The target was an ABC-three component systems C-terminal domain-containing protein from Gammaproteobacteria, possibly one domain of a longer chain.

Target sequence: MEKRKLLMELLADQVESINEKNQTISENQISNVSTDNGDIFIGSKDTQYKLNFEPPQVNPEQILLLVDRYKNVDCESKEFIAIKEELEEYQTPRPGRKIIGLENKLKAGNREDLIPTAKEYKKKFASRLMRYELCTHTSAIHLNIMGKIEEKFNSTIIPMIESKTDQNVIDLAISKLIIEPLADEVSAADPTLTPKQVRGMMYLLTGNCFLQW

Starting binder, a 69-residue minibinder: SERFREILEVLQSEEFREELAEYDEEFRELYRAFVEIAEAIVREGSGHGEILYRMARAIYNYMNIVEND

The two are predicted to dock like this:
């Protein structure tokens, strides 16, 4: 049996076990998780590990206060759990779809030209999701932006695709209505969420059947 | 905690590590860092099971996203 499938089965079983363990985990035990300058450290003083990520740049005092509020990761908080549950939906392919996978989605939309870039950008964003798994603040930003991408694409780009709009015009619309505005919106809070990262989110949503080309 | 040990055993298994060879070095570096943290959590016998679950979930989700090409 492939070990990845075994991991999936263990993770599915853990939903019930995590609910029970969340009831028994004290706040004192979570205090071993700390942050320093936006980095996340887990474990005892002798075995702390630094998760690699860039801290937010150009941070007004308000943004620094928000970072401090998330300094102690609380994986049992209702906020963290809710954010992760919604983010999990975006990371999971929607069921019941006939066209499966990013390449096939783009082929079906006559966008084979995007496939190499889309795979690269999706993978880079997937790495970012993993890197910031324990960061409530960054996860909330990811969730918010992915939701906005879905809404903007479905409300503006899909009608253009259905009307057989030229691909050049569609590409410009994607850049000007979705990618640039969202990257600008988050730049003060997280300048590492570049236009490439926002495109990676769009391609992840495409592959998981939240966007149709 | 026994379920978390099982998760760690799967993550550290030779078969699972061989599957990781199909993925790029950035992912493999993140995976190694996560496993080192998970080992420390289990060794200390702490009640940080939710952290272990989130890390294992992140590894699984990454692999799923990449395979959904």
């Amino acid at each position: 049996m492939e070990k990845r499938k075994l991991l999936m089965e263990l993770l599915a079983d853990q939903v019930e076990s995590i609910n029970e363990k969340n009831q028994t985990i004290s706040e004192n035990q979570i205090s071993n998780v700390s942050t320093d300058n936006g980095d996340i450290f887990i474990g005892s003083k002798d075995t702390q590990y630094k998760l690699n990520f860039e801290p937010p740049q150009v941070n007004p005092e308000q943004i620094l206060l928000l970072v401090d509020r998330y300094k102690n990761v609380d994986c049992e908080s209702k906020e963290f759990i809710a954010i992760k549950e919604e983010l999990e939906e975006y990371q999971t392919p929607r069921p019941g779809r006939k066209i499966i996978g990013l390449e096939n989605k783009l082929k079906a939309g006559n966008r084979e030209d995007l496939i190499p870039t889309a795979k690269e950008y999706k993978k880079k964003f997937a790495s970012r999701l993993m890197r910031y798994e324990l960061c409530t603040h960054t996860s909330a930003i990811h969730l918010n932006i992915m939701g906005k991408i879905e809404e903007k694409f479905n409300s503006t780009i899909i009608p253009m695709i259905e009307s057989k709009t030229d691909q050049n015009v569609i590409d410009l619309a994607i850049s000007k209505l979705i990618i640039e505005p969202l990257a600008d919106e988050v730049s003060a809070a997280d300048p590492t969420l570049t236009p490439k990262q926002v495109r990676g989110m769009m391609y992840l949503l495409t592959g998981n059947c939240f966007l149709q080309w | 905690s026994e379920r978390f040990r099982e998760i760690l055993e799967v993550l550290q298994s030779e078969e699972f590590r061989e599957e990781l060879a199909e993925y790029d070095e950035e992912f493999r570096e993140l995976y190694r860092a996560f496993v080192e943290i998970a080992e420390a959590i289990v060794r200390e016998g702490s009640g940080h099971g939710e952290i272990l679950y989130r890390m294992a979930r992140a590894i699984y989700n990454y692999m799923n996203i990449v395979e959904n090409d």

The site was largely helical. Binder helices 1 and 2 lay against the target's N-terminal helix, around Leu7 and Leu10. Binder helix 3 faced target Ser127, Met130 and Arg131, while helix 4 ran past target Leu11 and Glu88 toward Lys122 and Leu102. Every structure and binding outcome here was computed, with nothing measured.

Each step applied a set of binder edits to the current lead, initially the starting design.

## Step 1: M55Q, R57A, N61K

In binder helix 4, Met55 grazed target Leu134, Arg57 touched target Leu11 and formed a salt bridge with Glu88, and Asn61 hydrogen-bonded to that same glutamate. The variant was predicted to perform far worse than the current lead. No reliable binding arrangement emerged. Disrupting the partners of target Glu88 was a plausible cause, though the edits were not separated.

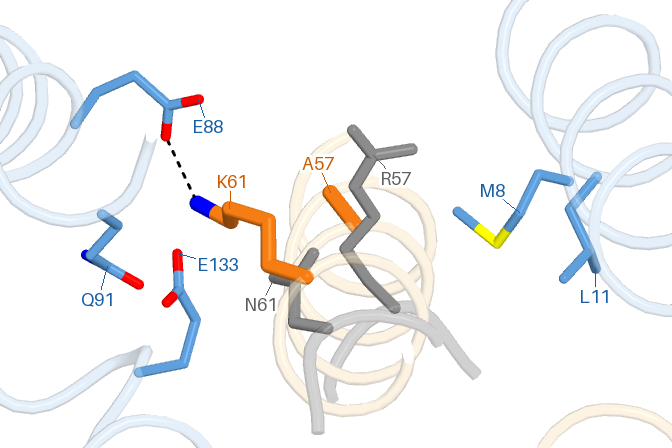
N61K and R57A near target Leu11, Glu88 and Gln91, with old side chains gray, new ones orange and target residues blue. Each close-up shows one of several predicted models, with close polar atoms joined by dashes; the text follows the consensus of the predictions, so the two can differ.

## Step 2: S13D, E15Y, V66L

Binder Ser13 brushed target Lys3, Glu15 formed a salt bridge with it, and Val66 skimmed target Lys122 and Lys123. In the model, these edits seemed to do nothing for binding, so the current lead stayed. The binder shifted, Tyr15 lost contact, and Leu66 rested on target Lys123. Binder Asp13 took over the bridge to Lys3, perhaps compensating for the missing glutamate.

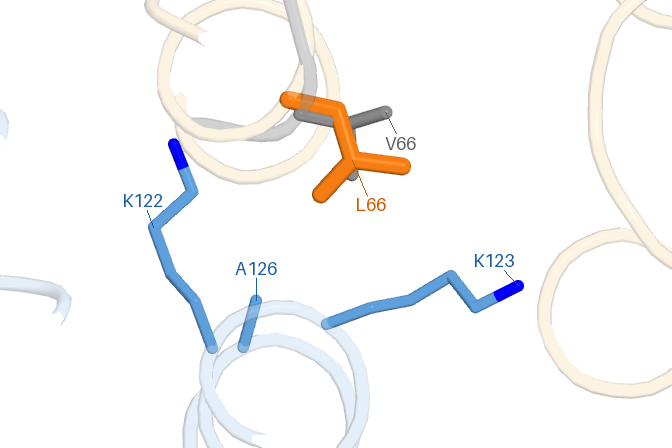
V66L beside target Lys122, Lys123 and Ala126.

## Step 3: D24E, E44T, A58H

Binder Asp24, in a loop, paired with target Lys123. Glu44 had no lasting contact, and Ala58 in helix 4 sat against target Met130 and Glu133. The takeaway was that predicted binding deteriorated sharply. The complex could not be modelled with confidence. A histidine ring may have been too bulky for the alanine's space, although the longer acid at 24 could also have contributed.

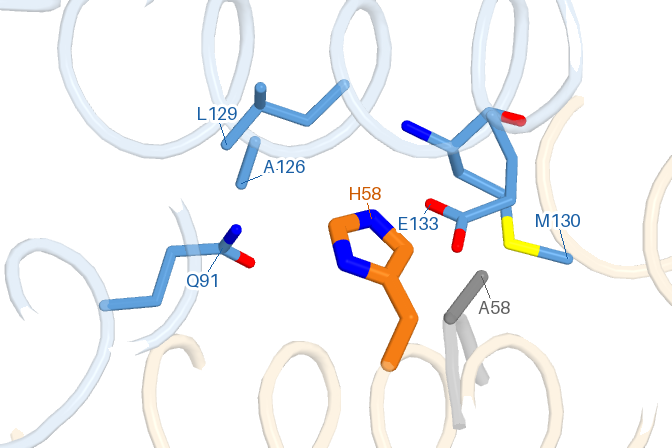
A58H among target Leu129, Met130 and Glu133.

## Step 4: S1Y, N64E, N68Y

Binder Ser1 was free of the target and Asn64 hardly reached target Arg4. Asn68, ending helix 4, hydrogen-bonded to target Leu102, Lys122, Gly207 and Asn208. With these edits applied, modelled binding was greatly reduced. Tyr1 stayed free and Glu64 gained a salt bridge to target Arg4. Tyr68 kept its backbone bonds and leaned on target Pro93 and Ile100, but lost Gly207 and Asn208. The small amide probably suited that polar spot better than a ring.

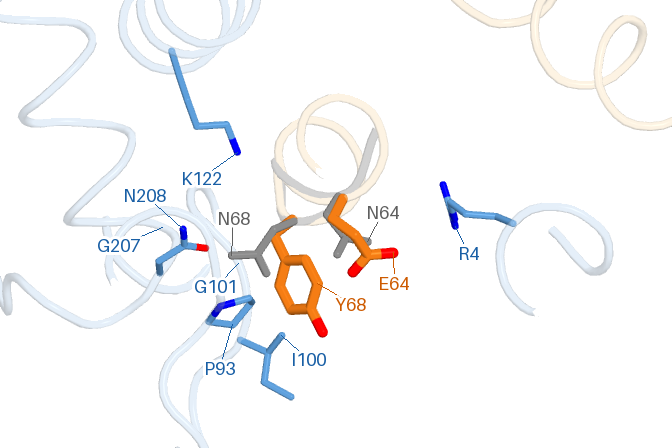
N68Y and N64E with target Arg4, Pro93, Ile100, Gly207 and Asn208.

## Step 5: D24N, F27H, E50A

Binder Asp24 bridged to target Lys123, Phe27 in helix 3 lay on target Met130, and Glu50 in helix 4 touched target Cys75. In terms of predicted binding, this was a large setback. The binder moved, Asn24 and His27 lost contact, and Ala50 met target Glu76. Binder Glu26 also lost its bridges to target Lys124 and Arg131. Removing a charge and a hydrophobic ring together may have loosened this whole edge.

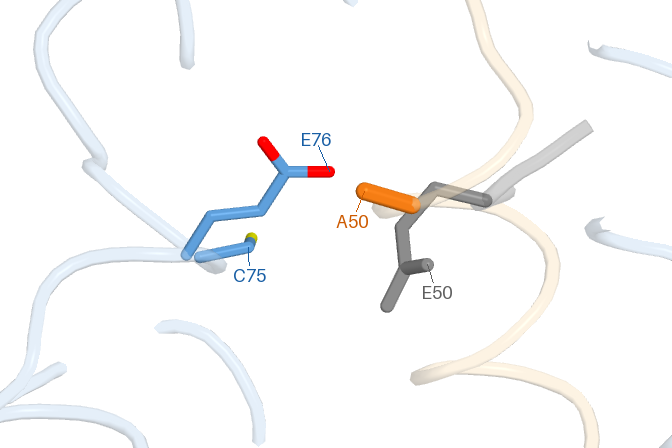
E50A near target Cys75 and Glu76, with the old binder laid onto the new pose.

## Step 6: A40I, E50A, I65R

Binder Ala40 had no regular partner, Glu50 touched target Cys75, and Ile65 nestled among target Gln91, Lys122, Ala126 and Leu204. The variant was expected to perform much worse than the current lead. Its placement was too uncertain to read contacts from. Arginine likely suited a partly nonpolar pocket beside a lysine poorly, but E50A, shared with step 5, was also suspect.

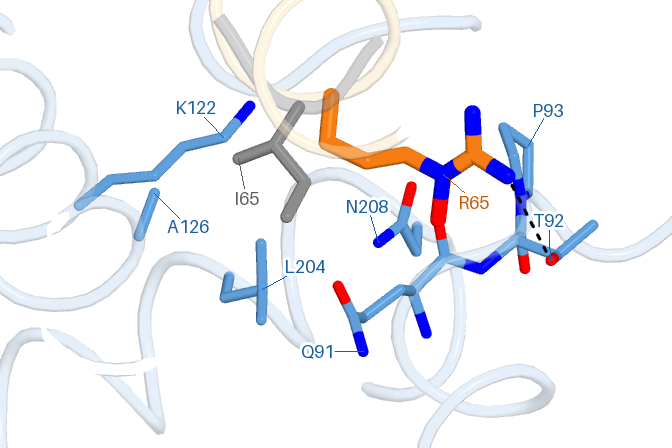
I65R among target Gln91, Lys122, Ala126 and Leu204.

## Step 7: F34H, Y53F, M55L

Binder Phe34 in helix 3 touched target Met130. In helix 4, Tyr53 lay against target Leu11 and Gln14, and Met55 grazed target Leu134. These edits seemed to help predicted binding, and the variant became the current lead.

His34 kept target Met130, added a hydrogen bond to its backbone and reached Leu66. Phe53 extended its contacts to target Ser17 and Ile18, and Leu55 settled against target Leu134. Closer nonpolar packing and the new bond could both have helped, and no single edit could be credited.

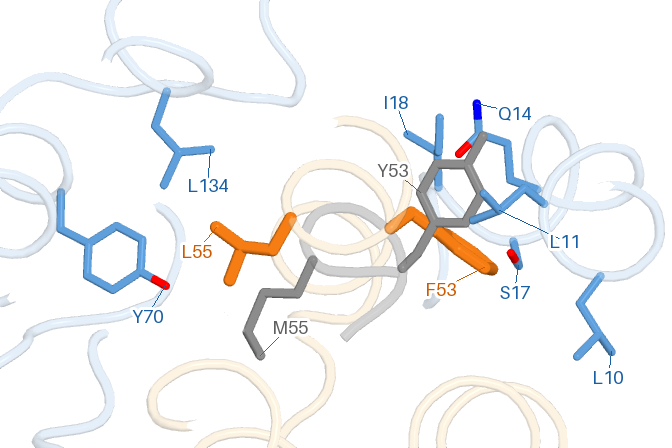
Y53F and M55L with target Leu11, Gln14, Ser17, Ile18 and Leu134.

## Step 8: E29D, E36A, D69N

In binder helix 3, Glu29 touched target Val58 and Glu36 touched target Phe53. The binder's terminal Asp69 formed a salt bridge with target Lys122 and backbone bonds with Leu102 and Glu103. Predicted binding held steady, and the edits were not kept. Asp29 now met target Asn59, and Ala36 met Leu51. Asn69 traded the salt bridge for hydrogen bonds to target Lys122 and Asn208, apparently an even exchange.

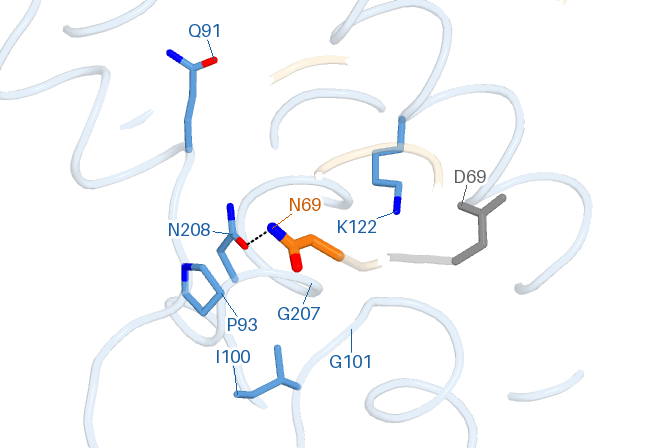
D69N near target Pro93, Lys122 and Asn208, with the old binder laid onto the new pose.

## Step 9: E29R, L30Y, A40I

Along binder helix 3, Glu29 touched target Val58, Leu30 fitted among target Gln62, Ser127, Met130 and Arg131, and Ala40 brushed target Leu51. With these edits, binding was expected to fall steeply. The binder repositioned, leaving Arg29 without contact, Tyr30 with only target Met130, and Ile40 against target Val67. Binder His34 lost its hydrogen bond. Larger side chains may have pushed the helix out of place, and A40I had also featured in step 6.

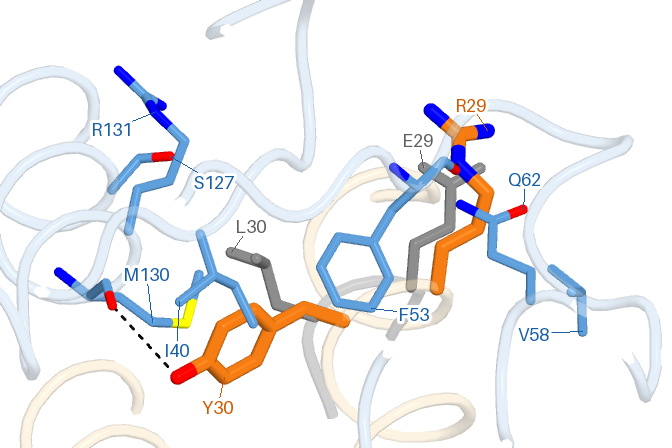
L30Y and E29R with target Val58, Gln62, Ser127, Met130 and Arg131.

## Step 10: E19Q, E36L, I65L

Binder Glu19 skimmed target Glu2 and Arg4, Glu36 touched target Phe53, and Ile65 filled the pocket by target Ala126 and Leu204. For modelled binding this was neither a gain nor a loss, and the current lead remained. Gln19 rested on target Arg4, and Leu36 added target Ile63. Leu65 preserved most of the pocket contacts, suggesting that a similarly sized aliphatic residue sufficed.

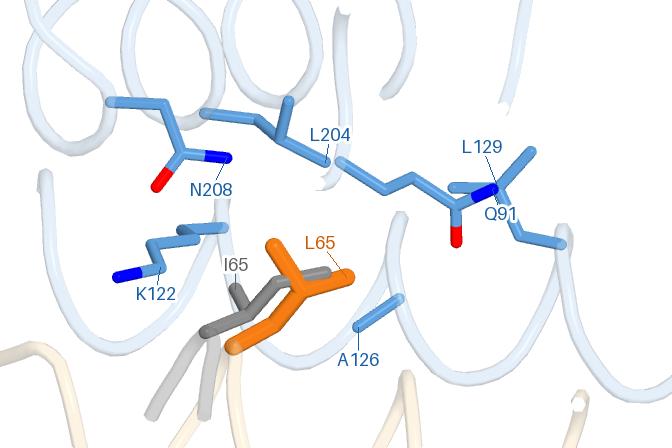
I65L among target Gln91, Ala126 and Leu204.

## Step 11: I7S, G47R, Y62R

Binder Ile7 in helix 1 touched target Leu10, loop residue Gly47 had no partner, and Tyr62 in helix 4 covered target Ala126, Ser127 and Met130. The variant was computed to perform far below the current lead. The prediction gave no dependable complex. Likely costs were the loss of nonpolar packing at both contact positions and a new positive charge beside a lysine-rich target helix.

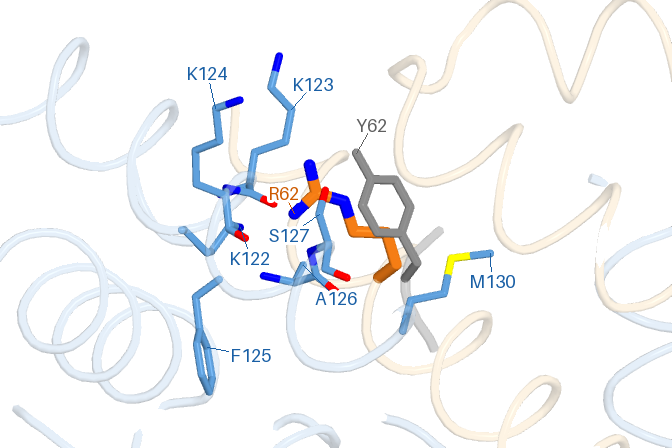
Y62R near target Ala126, Ser127 and Met130, with the variant laid onto the earlier design's pose.

## Step 12: E15P, H48W, F53I

Binder Glu15 touched target Lys3, loop residue His48 lacked a stable contact, and Phe53 spanned target Leu11, Gln14, Ser17 and Ile18. The edits seemed to leave predicted binding unchanged and were set aside. Pro15 still met target Lys3, Trp48 reached target Tyr70, and Ile53 kept only Leu11. Packing gained at 48 may have offset packing lost at 53.

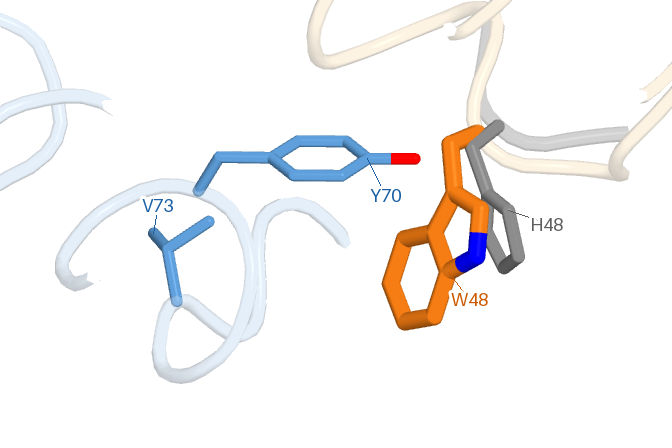
H48W beside target Tyr70 and Val73, with the old binder laid onto the new pose.

## Step 13: H48R, L52V, E67D

Neither His48 nor Leu52 of the binder engaged the target consistently, while Glu67 in helix 4 formed a salt bridge with target Arg4. Here predicted binding improved, and the variant became the current lead.

Arg48 lay against target Tyr70 and hydrogen-bonded to the backbones of Tyr70 and Val73. Val52 stayed out of contact, and Asp67 kept the bridge. Arginine's long reach and ability to donate hydrogen bonds to backbone carbonyls offered the likeliest explanation, though H48R was never tested alone. Binder Glu19 and Arg32 gained contacts too, but similar gains had brought no advantage in steps 8 and 12.

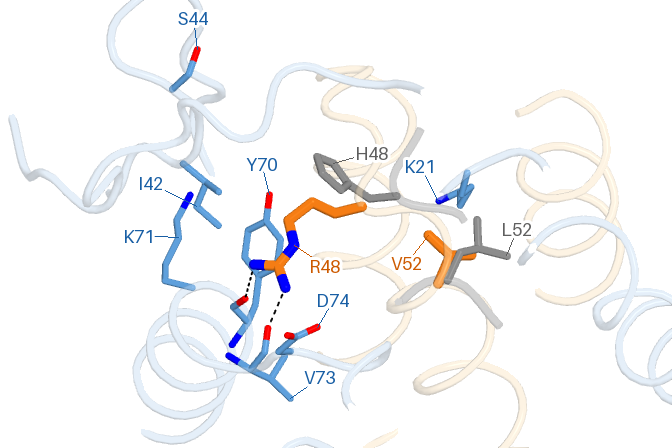
H48R and L52V with target Lys21, Tyr70 and Val73.

## Step 14: E6Q, A33E, G49A

Binder Glu6 touched target Leu10, Ala33 in helix 3 touched target Ile63, and Gly49 grazed target Lys21. With these edits, modelled binding was maintained, so the current lead stood. Gln6 kept its contact, while Glu33 and Ala49 had none. The binder shifted, and its Arg32 left target Gln57 and Val58. A new bridge from binder Arg48 to target Glu76 may have helped balance those losses.

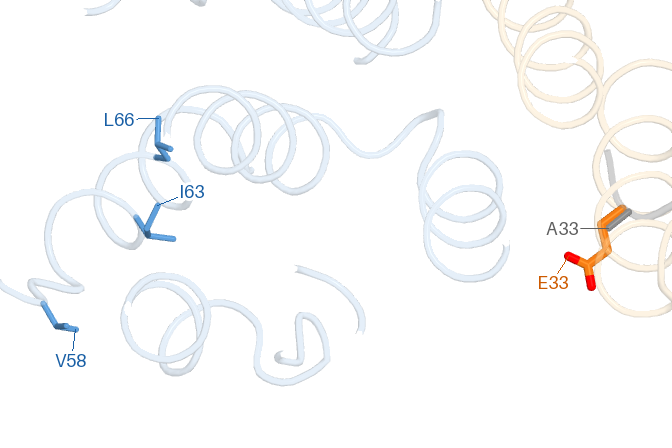
A33E near target Val58, Ile63 and Leu66.

## Step 15: F16E, E25F, N68S

Binder Phe16 in helix 2 lay against target Lys3 and Leu7, Glu25 had no partner, and Asn68 hydrogen-bonded to target Leu102, Lys122, Gly207 and Asn208. In terms of predicted binding, this was a setback. The binder moved, Glu16 and Phe25 made no lasting contact, and Ser68 only brushed the target. Serine was probably too short to replace the amide, and glutamate a poor partner for target Leu7.

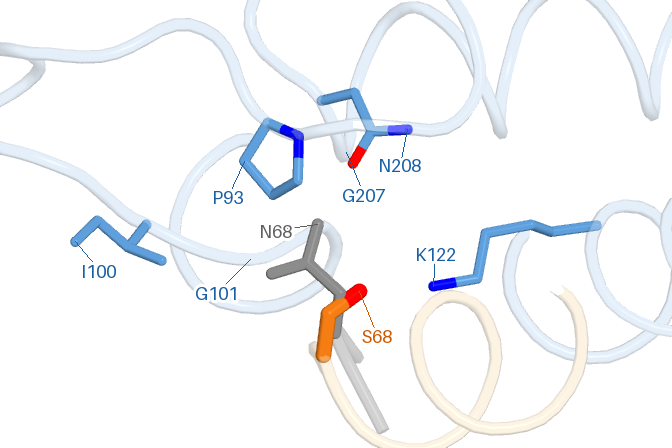
N68S near target Lys122, Gly207 and Asn208.

## Step 16: V10Y, E26D, G49D

Binder Val10 in helix 1 fitted against target Lys3, Leu6 and Leu7. Glu26 bridged to target Lys124 and Arg131, and Gly49 grazed target Lys21. The variant was predicted to perform worse than the current lead. None of the new residues held a contact, and binder Leu11 and Phe16 left target Leu7 as the binder shifted. Tyrosine may have been too large for its slot, and aspartate at 26 too short for the bridges.

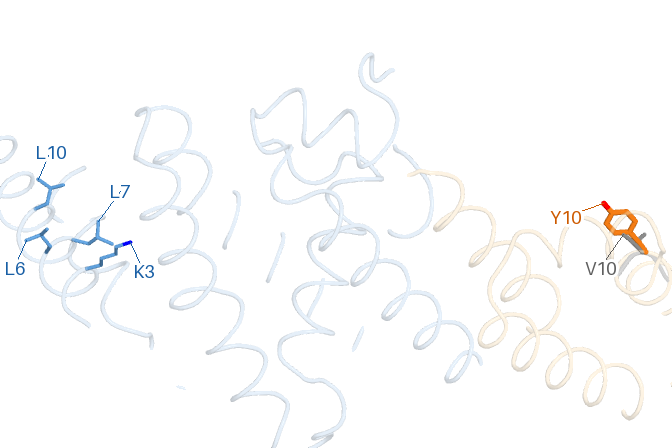
V10Y against target Lys3, Leu6, Leu7 and Leu10.

## Step 17: E25G, R32M, I59Y

Binder Glu25 had no partner, Arg32 hydrogen-bonded to the backbone of target Gln57 and touched Val58, and Ile59 in helix 4 touched target Met130. These edits seemed to hurt predicted binding badly. Gly25 and Met32 made no contact, Tyr59 kept target Met130, and helix 3 slipped from target Ile63, Leu66 and Tyr70. Since step 14 tolerated losing the Arg32 contacts, a helix-weakening glycine or crowding by tyrosine seemed likelier causes.

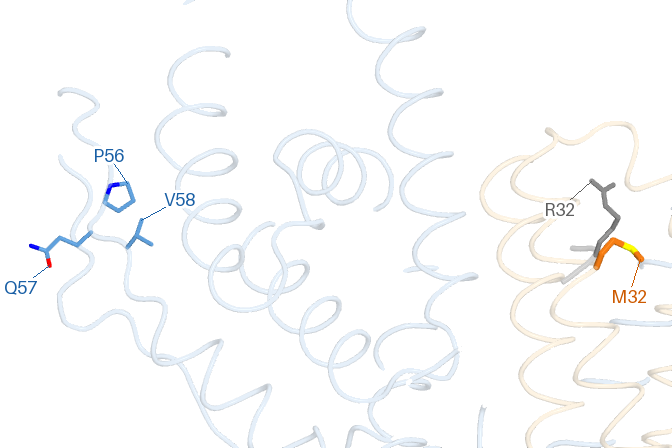
R32M beside target Pro56, Gln57 and Val58.

## Step 18: E6L, E25F, I41L

Binder Glu6 touched target Leu10, Glu25 had no partner, and Ile41 in helix 3 touched target Tyr70. Predicted binding held level, and the edits were not adopted. Leu6 kept target Leu10, Phe25 stayed free, and Leu41 lost its contact. The binder shifted and its Arg32 again let go, suggesting that these lost contacts were dispensable. The result also made E25F an unlikely culprit in step 15.

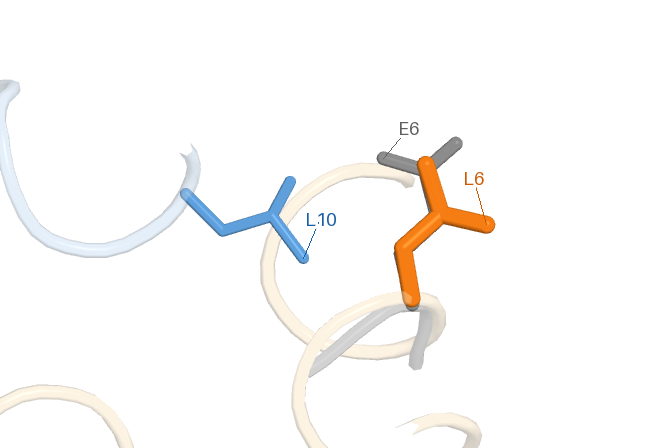
E6L beside target Leu10.

## The final design

The best design overall came from step 13 and carried F34H, H48R, L52V, Y53F, M55L and E67D. It was predicted to bind better than the start, with a confidently modelled interface.

Final sequence: SERFREILEVLQSEEFREELAEYDEEFRELYRAHVEIAEAIVREGSGRGEIVFRLARAIYNYMNIVDND

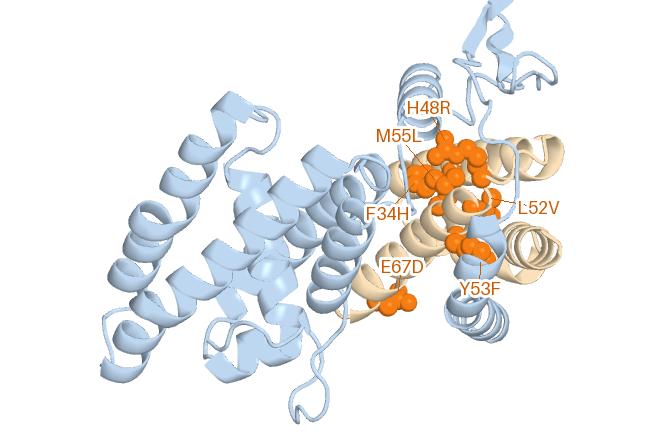
The whole final complex, with the target pale blue, the binder pale orange and side chains that differ from the start as orange spheres.

## What the target wants

Because edits came in groups, these preferences were inferences. The predictions favored nonpolar cover for two target surfaces: binder Ile7, Val10 and Phe16 over the N-terminal leucines, and binder Phe27, Leu30, Ala58 and Tyr62 around Met130. They also favored isoleucine or leucine at binder position 65, phenylalanine at 53 and leucine at 55.

Among polar groups, the predictions favored binder Asp24 and Glu26 facing target Lys123, Lys124 and Arg131, binder Arg57 and Asn61 facing target Glu88, and an acid at 67 facing target Arg4. Binder His34, Arg48 and Asn68 supplied hydrogen bonds to the target's backbone. Binder positions 6, 15, 36 and 69 tolerated variety.

The predictions argued against extra bulk at binder positions 10, 30, 40, 58 and 59, charges at 16, 62 and 65, and alanine at 50. They also argued against replacing binder Asn68 or changing the length or charge of the acids at 24 and 26.